# A minibinder for a Pararobbsia DUF2795 protein

The target is a DUF2795 domain-containing protein from Pararobbsia.

Target sequence: MSDHRDKRASRPAHSSASRGTRLPNPIEVQKALGGLAYPASKRALVECARARGAKHEIVSTLDQLPDGDYVGPAAISRAMGKLWH

Starting binder: PSSEERRRLLELLMENFREMLREIAEEAKSKREFERAYEQLIGAAIMIALYILGLKEEEVEEFERELREYGKEYLEEGERKVEERERRAR

Computed backbone of the complex, before any changes:
Amino acid sequence: MSDHRDKRASRPAHSSASRGTRLPNPIEVQKALGGLAYPASKRALVECARARGAKHEIVSTLDQLPDGDYVGPAAISRAMGKLWH
Amino acid sequence: PSSEERRRLLELLMENFREMLREIAEEAKSKREFERAYEQLIGAAIMIALYILGLKEEEVEEFERELREYGKEYLEEGERKVEERERRAR
């Protein structure tokens, strides 16, 4: 009775093509931020997306952005691009 | 995507941008609403360029500059139409 510890070390790499949580749909992002007044804080982005019923992957991505104010949609798009490049 | 495919897709984005601006100019209730929609369209195009087309930051900067230059006359024309419509409604 000496091996009831978890010695699992296998961490398979996921095939990333089947996961949509890291690459939100640009059209859905635009819709999630519709009506937002700029400049807007990161918190305002997240609150706006939540209020409009955005998927959690969109909200999560916005929450990963650097703190600060965003002067417009172009700035948001560039900040999101840096998360994946 | 190949360099040729990327260029063709960028041109399609620019044409779609023009078409959407024309539609919004007909429906916007104020100049501020129209200008806000214009900036949102720029943001969406940049996001597509980054995510779908895989452009680097330098390429995105050039694309945004071209997109804004392409859209300048449509922005100005649309703003005049919206302001004129607001004025006549008063």

All structures and binding effects described here are computed, not measured.

## The middle of the binder's second helix

The first mutant, M47L, replaces a flexible methionine with leucine. The starting binder has no reliable placement on the target, so M47 has no known partners. Computed binding is essentially unchanged. The placement stays uncertain, and the starting binder remains the running best.

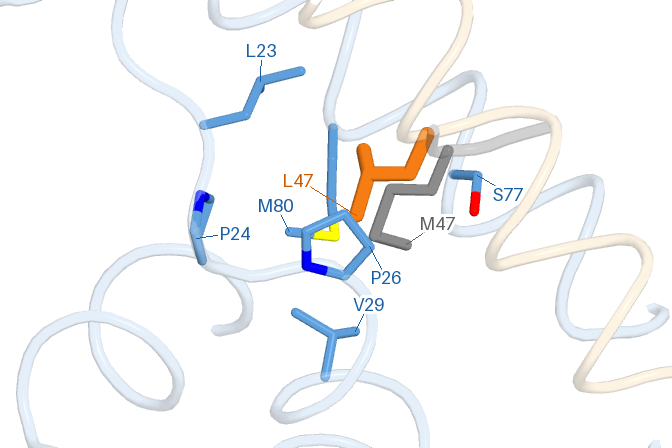
M47L near target P26, V29, S77 and M80, with the old side chain gray, the new one orange and target residues blue. The close-ups each come from a single predicted structure, whose polar contacts are dashed; the text follows the consensus of the predictions, so the two can differ.

G43T/L50Q/V60D puts polar side chains at positions 43 and 50 of helix 2 and position 60 of helix 3, none with established contacts. The result is a predicted loss. With docking still unresolved, no single mutation can be blamed.

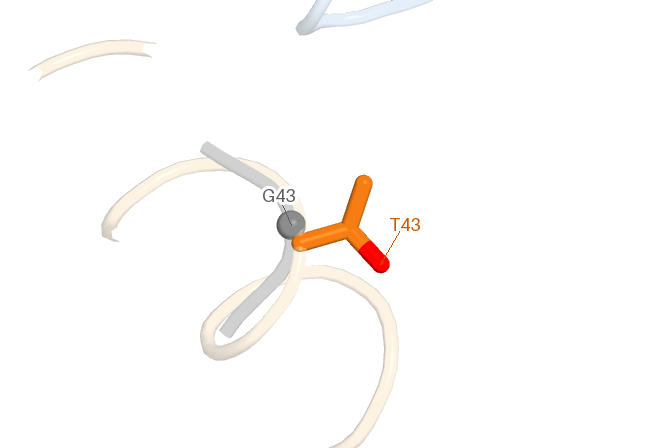
G43T, with the old binder laid onto the new pose and no target residue close enough to draw.

M47I tries isoleucine in place of the same unplaced methionine. The modelled interaction gets weaker. No dependable contacts explain this, but isoleucine branches right next to the backbone, which may suit this helical position less well than methionine or leucine.

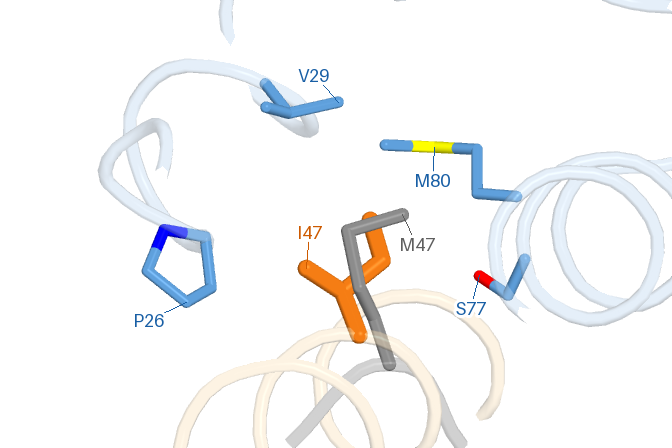
M47I beside target P26, V29, S77 and M80.

I42F brings an aromatic ring to another helix 2 position without known partners. Computed binding goes down. The complex is still too uncertain to show why, and the starting binder is retained.

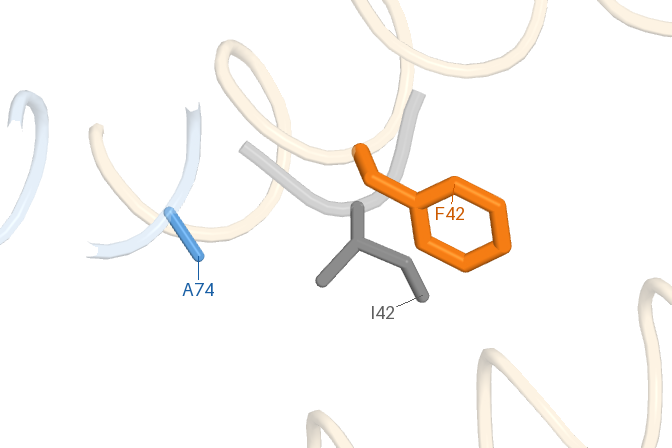
I42F with target A74.

## Where helices 2 and 3 meet the target

Q40R/M47L/V60S combines the leucine with an arginine in helix 2 and a serine in helix 3, again at positions with no assignable contacts. This brings a predicted gain, and the mutant becomes the running best. The binder now has a well-defined position. R40 lies against target Q30 and G34, L47 nestles among target P26, V29, S77 and M80, and S60 hydrogen-bonds to target R78. Since M47L alone made no difference, the gain probably needs R40, S60 or both, perhaps in cooperation with the leucine.

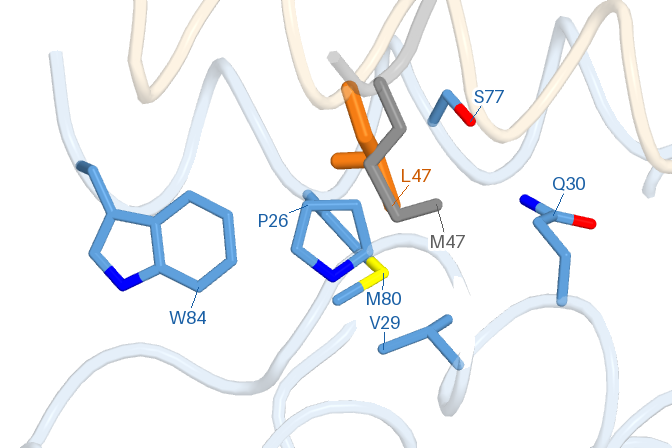
M47L among target P26, V29, Q30, S77, M80 and W84.

Next comes I42A/G43Q/E61W. In the running best, I42 grazes target A74, the G43 backbone hydrogen-bonds to target S77, and E61 rests against target R78. Computed binding falls steeply, and the defined docking disappears. A glutamine may not fit where glycine lets the helix approach so closely, although the other mutations could also contribute.

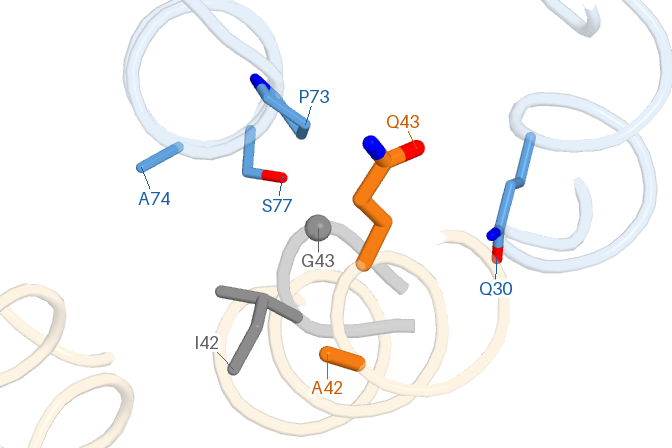
G43Q and I42A near target Q30, P73, A74 and S77.

G43V/Y51I changes the glycine facing target S77 and the tyrosine that leans on target W84. The predicted loss is large. The binder again has no settled position, and this mutant alone cannot separate crowding at 43 from removal of the ring at 51.

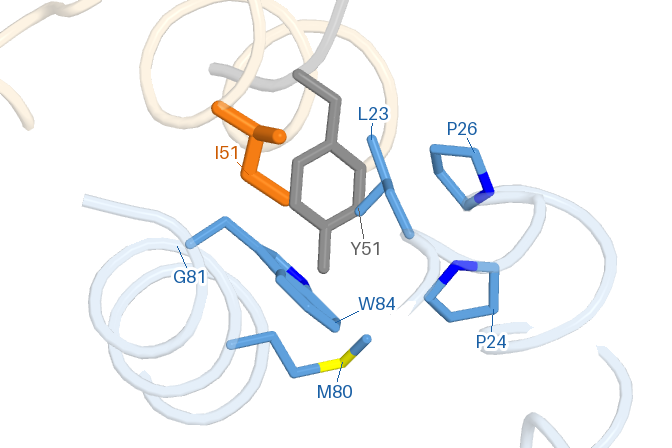
Y51I near target L23, P24, P26, M80, G81 and W84.

L47P/E57D/E64S alters the leucine lodged against target P26, V29, S77 and M80, along with the glutamates that form salt bridges to target K82 (E57) and R78 (E64). The modelled interaction becomes much weaker, leaving no trustworthy pose. Proline tends to disrupt a helix, aspartate has less reach than glutamate, and serine has no charge, so any of the three could be responsible.

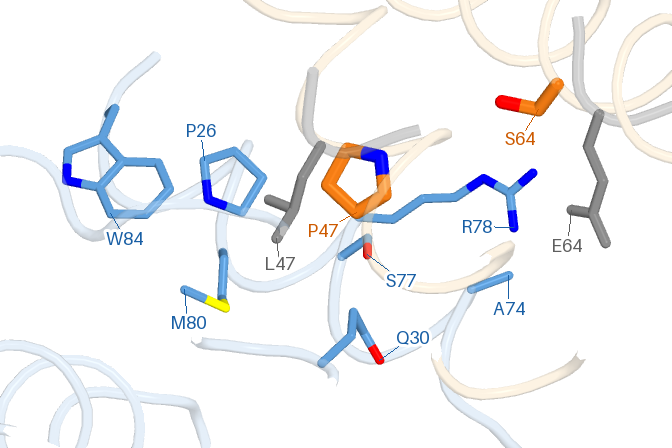
L47P and E64S, with the mutant laid onto the earlier pose, near target P26, Q30, A74, S77, R78, M80 and W84.

## Around target W84 and the neighboring contacts

Y51I is now made alone, replacing the tyrosine against target W84. Computed binding rises sharply, making this the running best. I51 keeps the W84 contact, while binder L50 comes to touch target R78 and G81. Binder E57 gives up its close packing with target K82 for R78, yet keeps the K82 salt bridge. The more compact side chain probably lets this end of the helix settle better. The result also identifies G43V as the damaging mutation in the earlier pair.

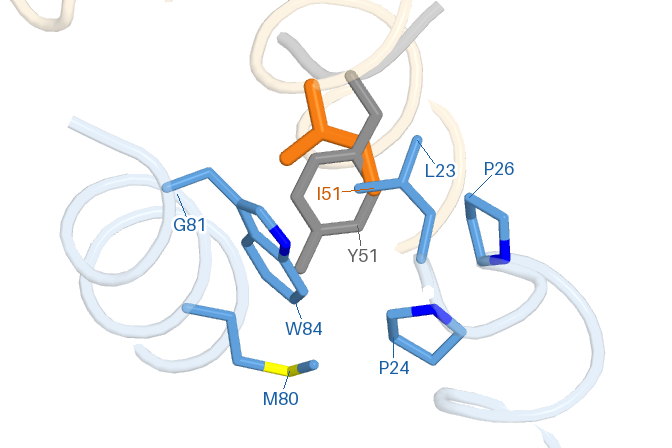
Y51I alone, facing target L23, P24, P26, M80, G81 and W84.

R40Y/I48A/I51T replaces the residues that touch target Q30 and G34 (R40), P26 (I48) and W84 (I51). A large predicted loss follows. Y40 hydrogen-bonds to the backbone of target L33, G35 and L36 and touches G34 and P73. A48 and T51 still reach P26 and W84, but binder L50 and E57 lose their packing with target R78. The new hydrogen bonds may be poor compensation for reduced nonpolar surface at 48 and 51.

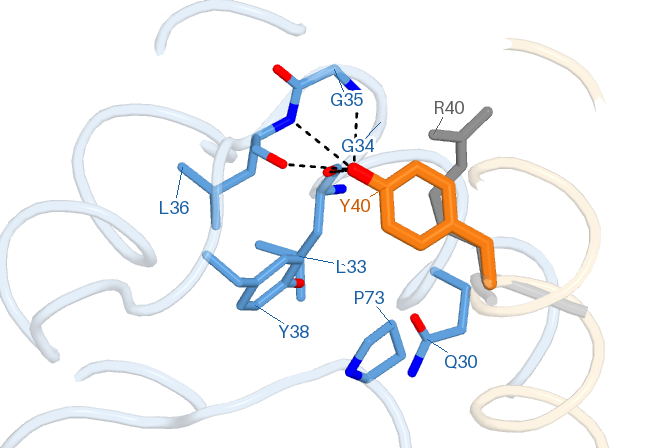
R40Y near target Q30, L33, G34, G35, L36, Y38 and P73.

L50Y/E57D/S60R changes three residues that meet target R78: L50 also touches target G81, E57 pairs with target K82, and S60 provides hydrogen bonds. Computed binding drops far below the running best, and the docking becomes uncertain. An arginine at 60 would put like charges together, while the tyrosine's bulk and the aspartate's shorter reach may add to the mismatch.

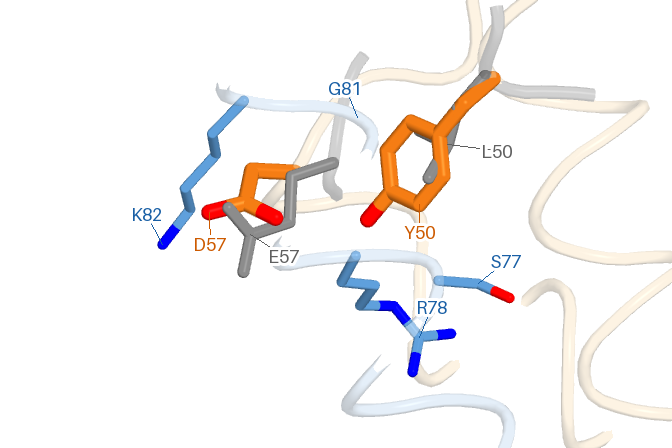
L50Y and E57D, with the mutant laid onto the earlier pose, near target S77, R78, G81 and K82.

In I42Q/G43N/I51L, the old I42 has no consistent target partner, G43 bonds to target S77, and I51 meets target W84. The modelled interaction weakens greatly, with no credible placement. Every replacement of G43 so far has accompanied a loss, consistent with a lack of room there. The effects of Q42 and L51 cannot be separated out.

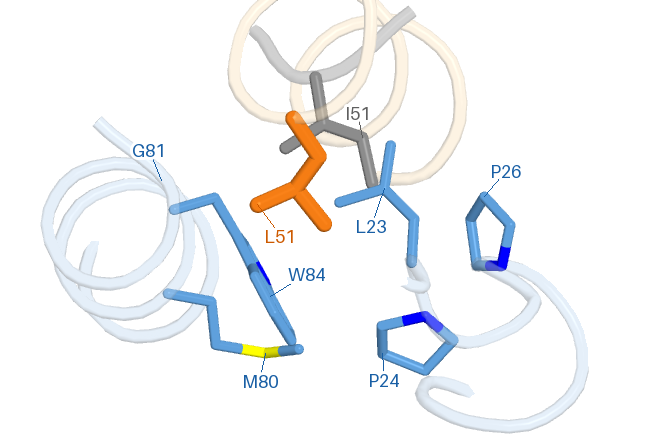
I51L near target L23, P24, P26, M80, G81 and W84.

L47V shortens the side chain that sits among target P26, V29, S77 and M80. This single mutation causes a large predicted loss, and the pose is no longer dependable. Valine may be too short to fill the site. It also shares isoleucine's branching next to the backbone, suggesting that shape matters here as well as hydrophobicity.

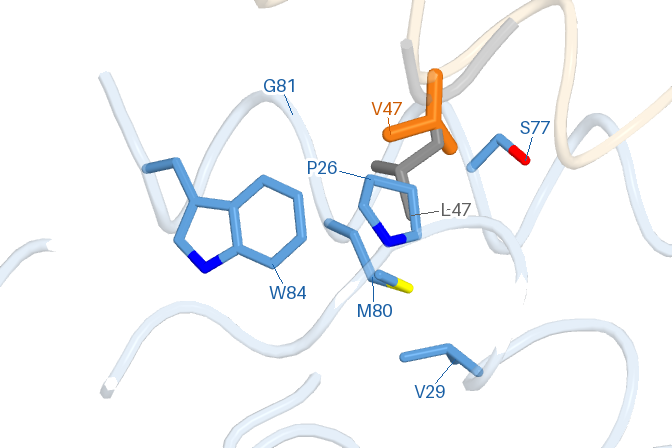
L47V among target P26, V29, S77, M80, G81 and W84.

## The flanks of helix 2

R36Q/I46N/I48E changes R36, which has no lasting target contact, I46, which lies across target A74, S77 and R78, and I48, which touches target P26. Computed binding plunges, and the model cannot place the binder reliably. The likely cost is putting polar or charged groups where the isoleucines supplied nonpolar surface, though the mutations are not tested separately.

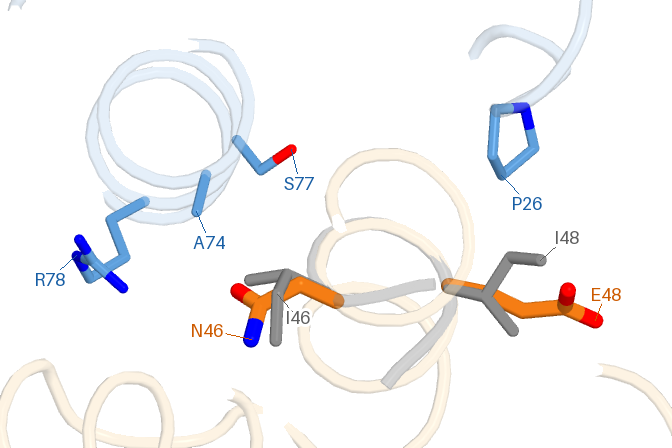
I46N and I48E near target P26, A74, S77 and R78.

N16D/R40Q/E61R involves N16 in helix 1, with no regular target partner, R40, against target Q30 and G34, and E61, now only brushing target R78. The modelled interaction is weaker. D16 makes no consistent contact, Q40 only skims target Q30, L33, G34, G35 and P73, and R61 presses against R78. Looser packing at 40 or charge repulsion at 61 could account for the loss.

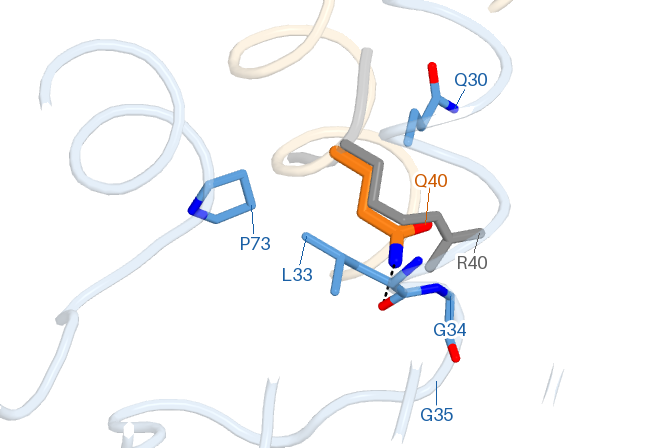
R40Q near target Q30, L33, G34, G35 and P73.

I48M/L50I exchanges the hydrophobic residues touching target P26 (I48) and target R78 and G81 (L50). Computed binding goes up, and this mutant becomes the running best. M48 reaches target I27 as well as P26, and binder L47 adds a contact with target W84. I50 only lightly touches target S77, R78 and G81, and binder E57 no longer packs against R78. Methionine's extra reach is a plausible benefit, but the gain belongs to the pair.

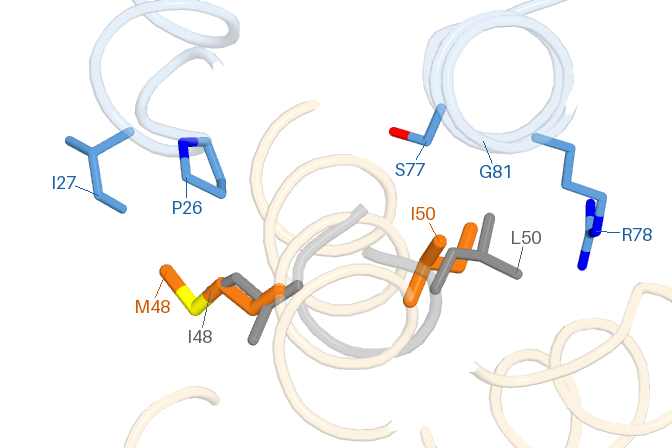
L50I and I48M with target P26, I27, S77, R78 and G81.

R36I/I51W/E61D replaces R36, still without a steady partner, I51, now against target L23, P26 and W84, and E61, which grazes target R78. The outcome is a large predicted loss, with no convincing pose. Tryptophan may be too bulky for a site where isoleucine outperformed tyrosine, although the other mutations may contribute.

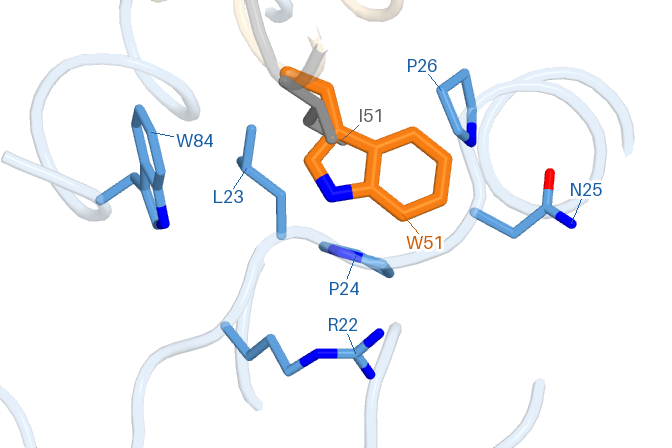
I51W near target R22, L23, P24, N25, P26 and W84.

## What the target asks of a binder

The best design overall carries Q40R/M47L/I48M/L50I/Y51I/V60S. It has a confidently modelled interface and a large predicted gain over the starting binder.

Final binder: PSSEERRRLLELLMENFREMLREIAEEAKSKREFERAYERLIGAAILMAIIILGLKEEESEEFERELREYGKEYLEEGERKVEERERRAR

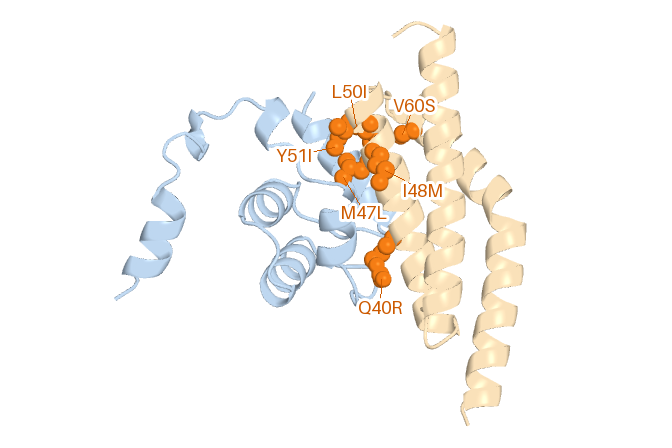
The final complex, with the target pale blue, the binder pale orange and side chains that differ from the start as orange spheres.

The predictions favor a closely fitted, largely nonpolar face on binder helix 2. At its center, L47 meets target P26, V29, S77, M80 and W84, and isoleucine at 51, preferred to tyrosine, meets target L23, P26 and W84. Glycine at 43 allows a close approach to target S77. These positions have the most direct support.

Around them, the favored design keeps I46 across target A74, S77 and R78, M48 against target P26 and I27, an aliphatic residue at 50, and the long R40 side chain along target Q30 and G34. Binder M20, E39 and A44, never varied, add contacts with target I27, P73 and P26/Q30, respectively. Helix 3 complements the target's basic residues: E57 pairs with K82, while S60 and E64 engage R78.

The predictions argue against a side chain at 43, valine or isoleucine at 47, and aromatic bulk at 51. On the weaker evidence of combined mutations, they also disfavor proline at 47, polar replacements at 46, 48 and 51, shortened side chains at 57 and 64, and positive charge facing target R78.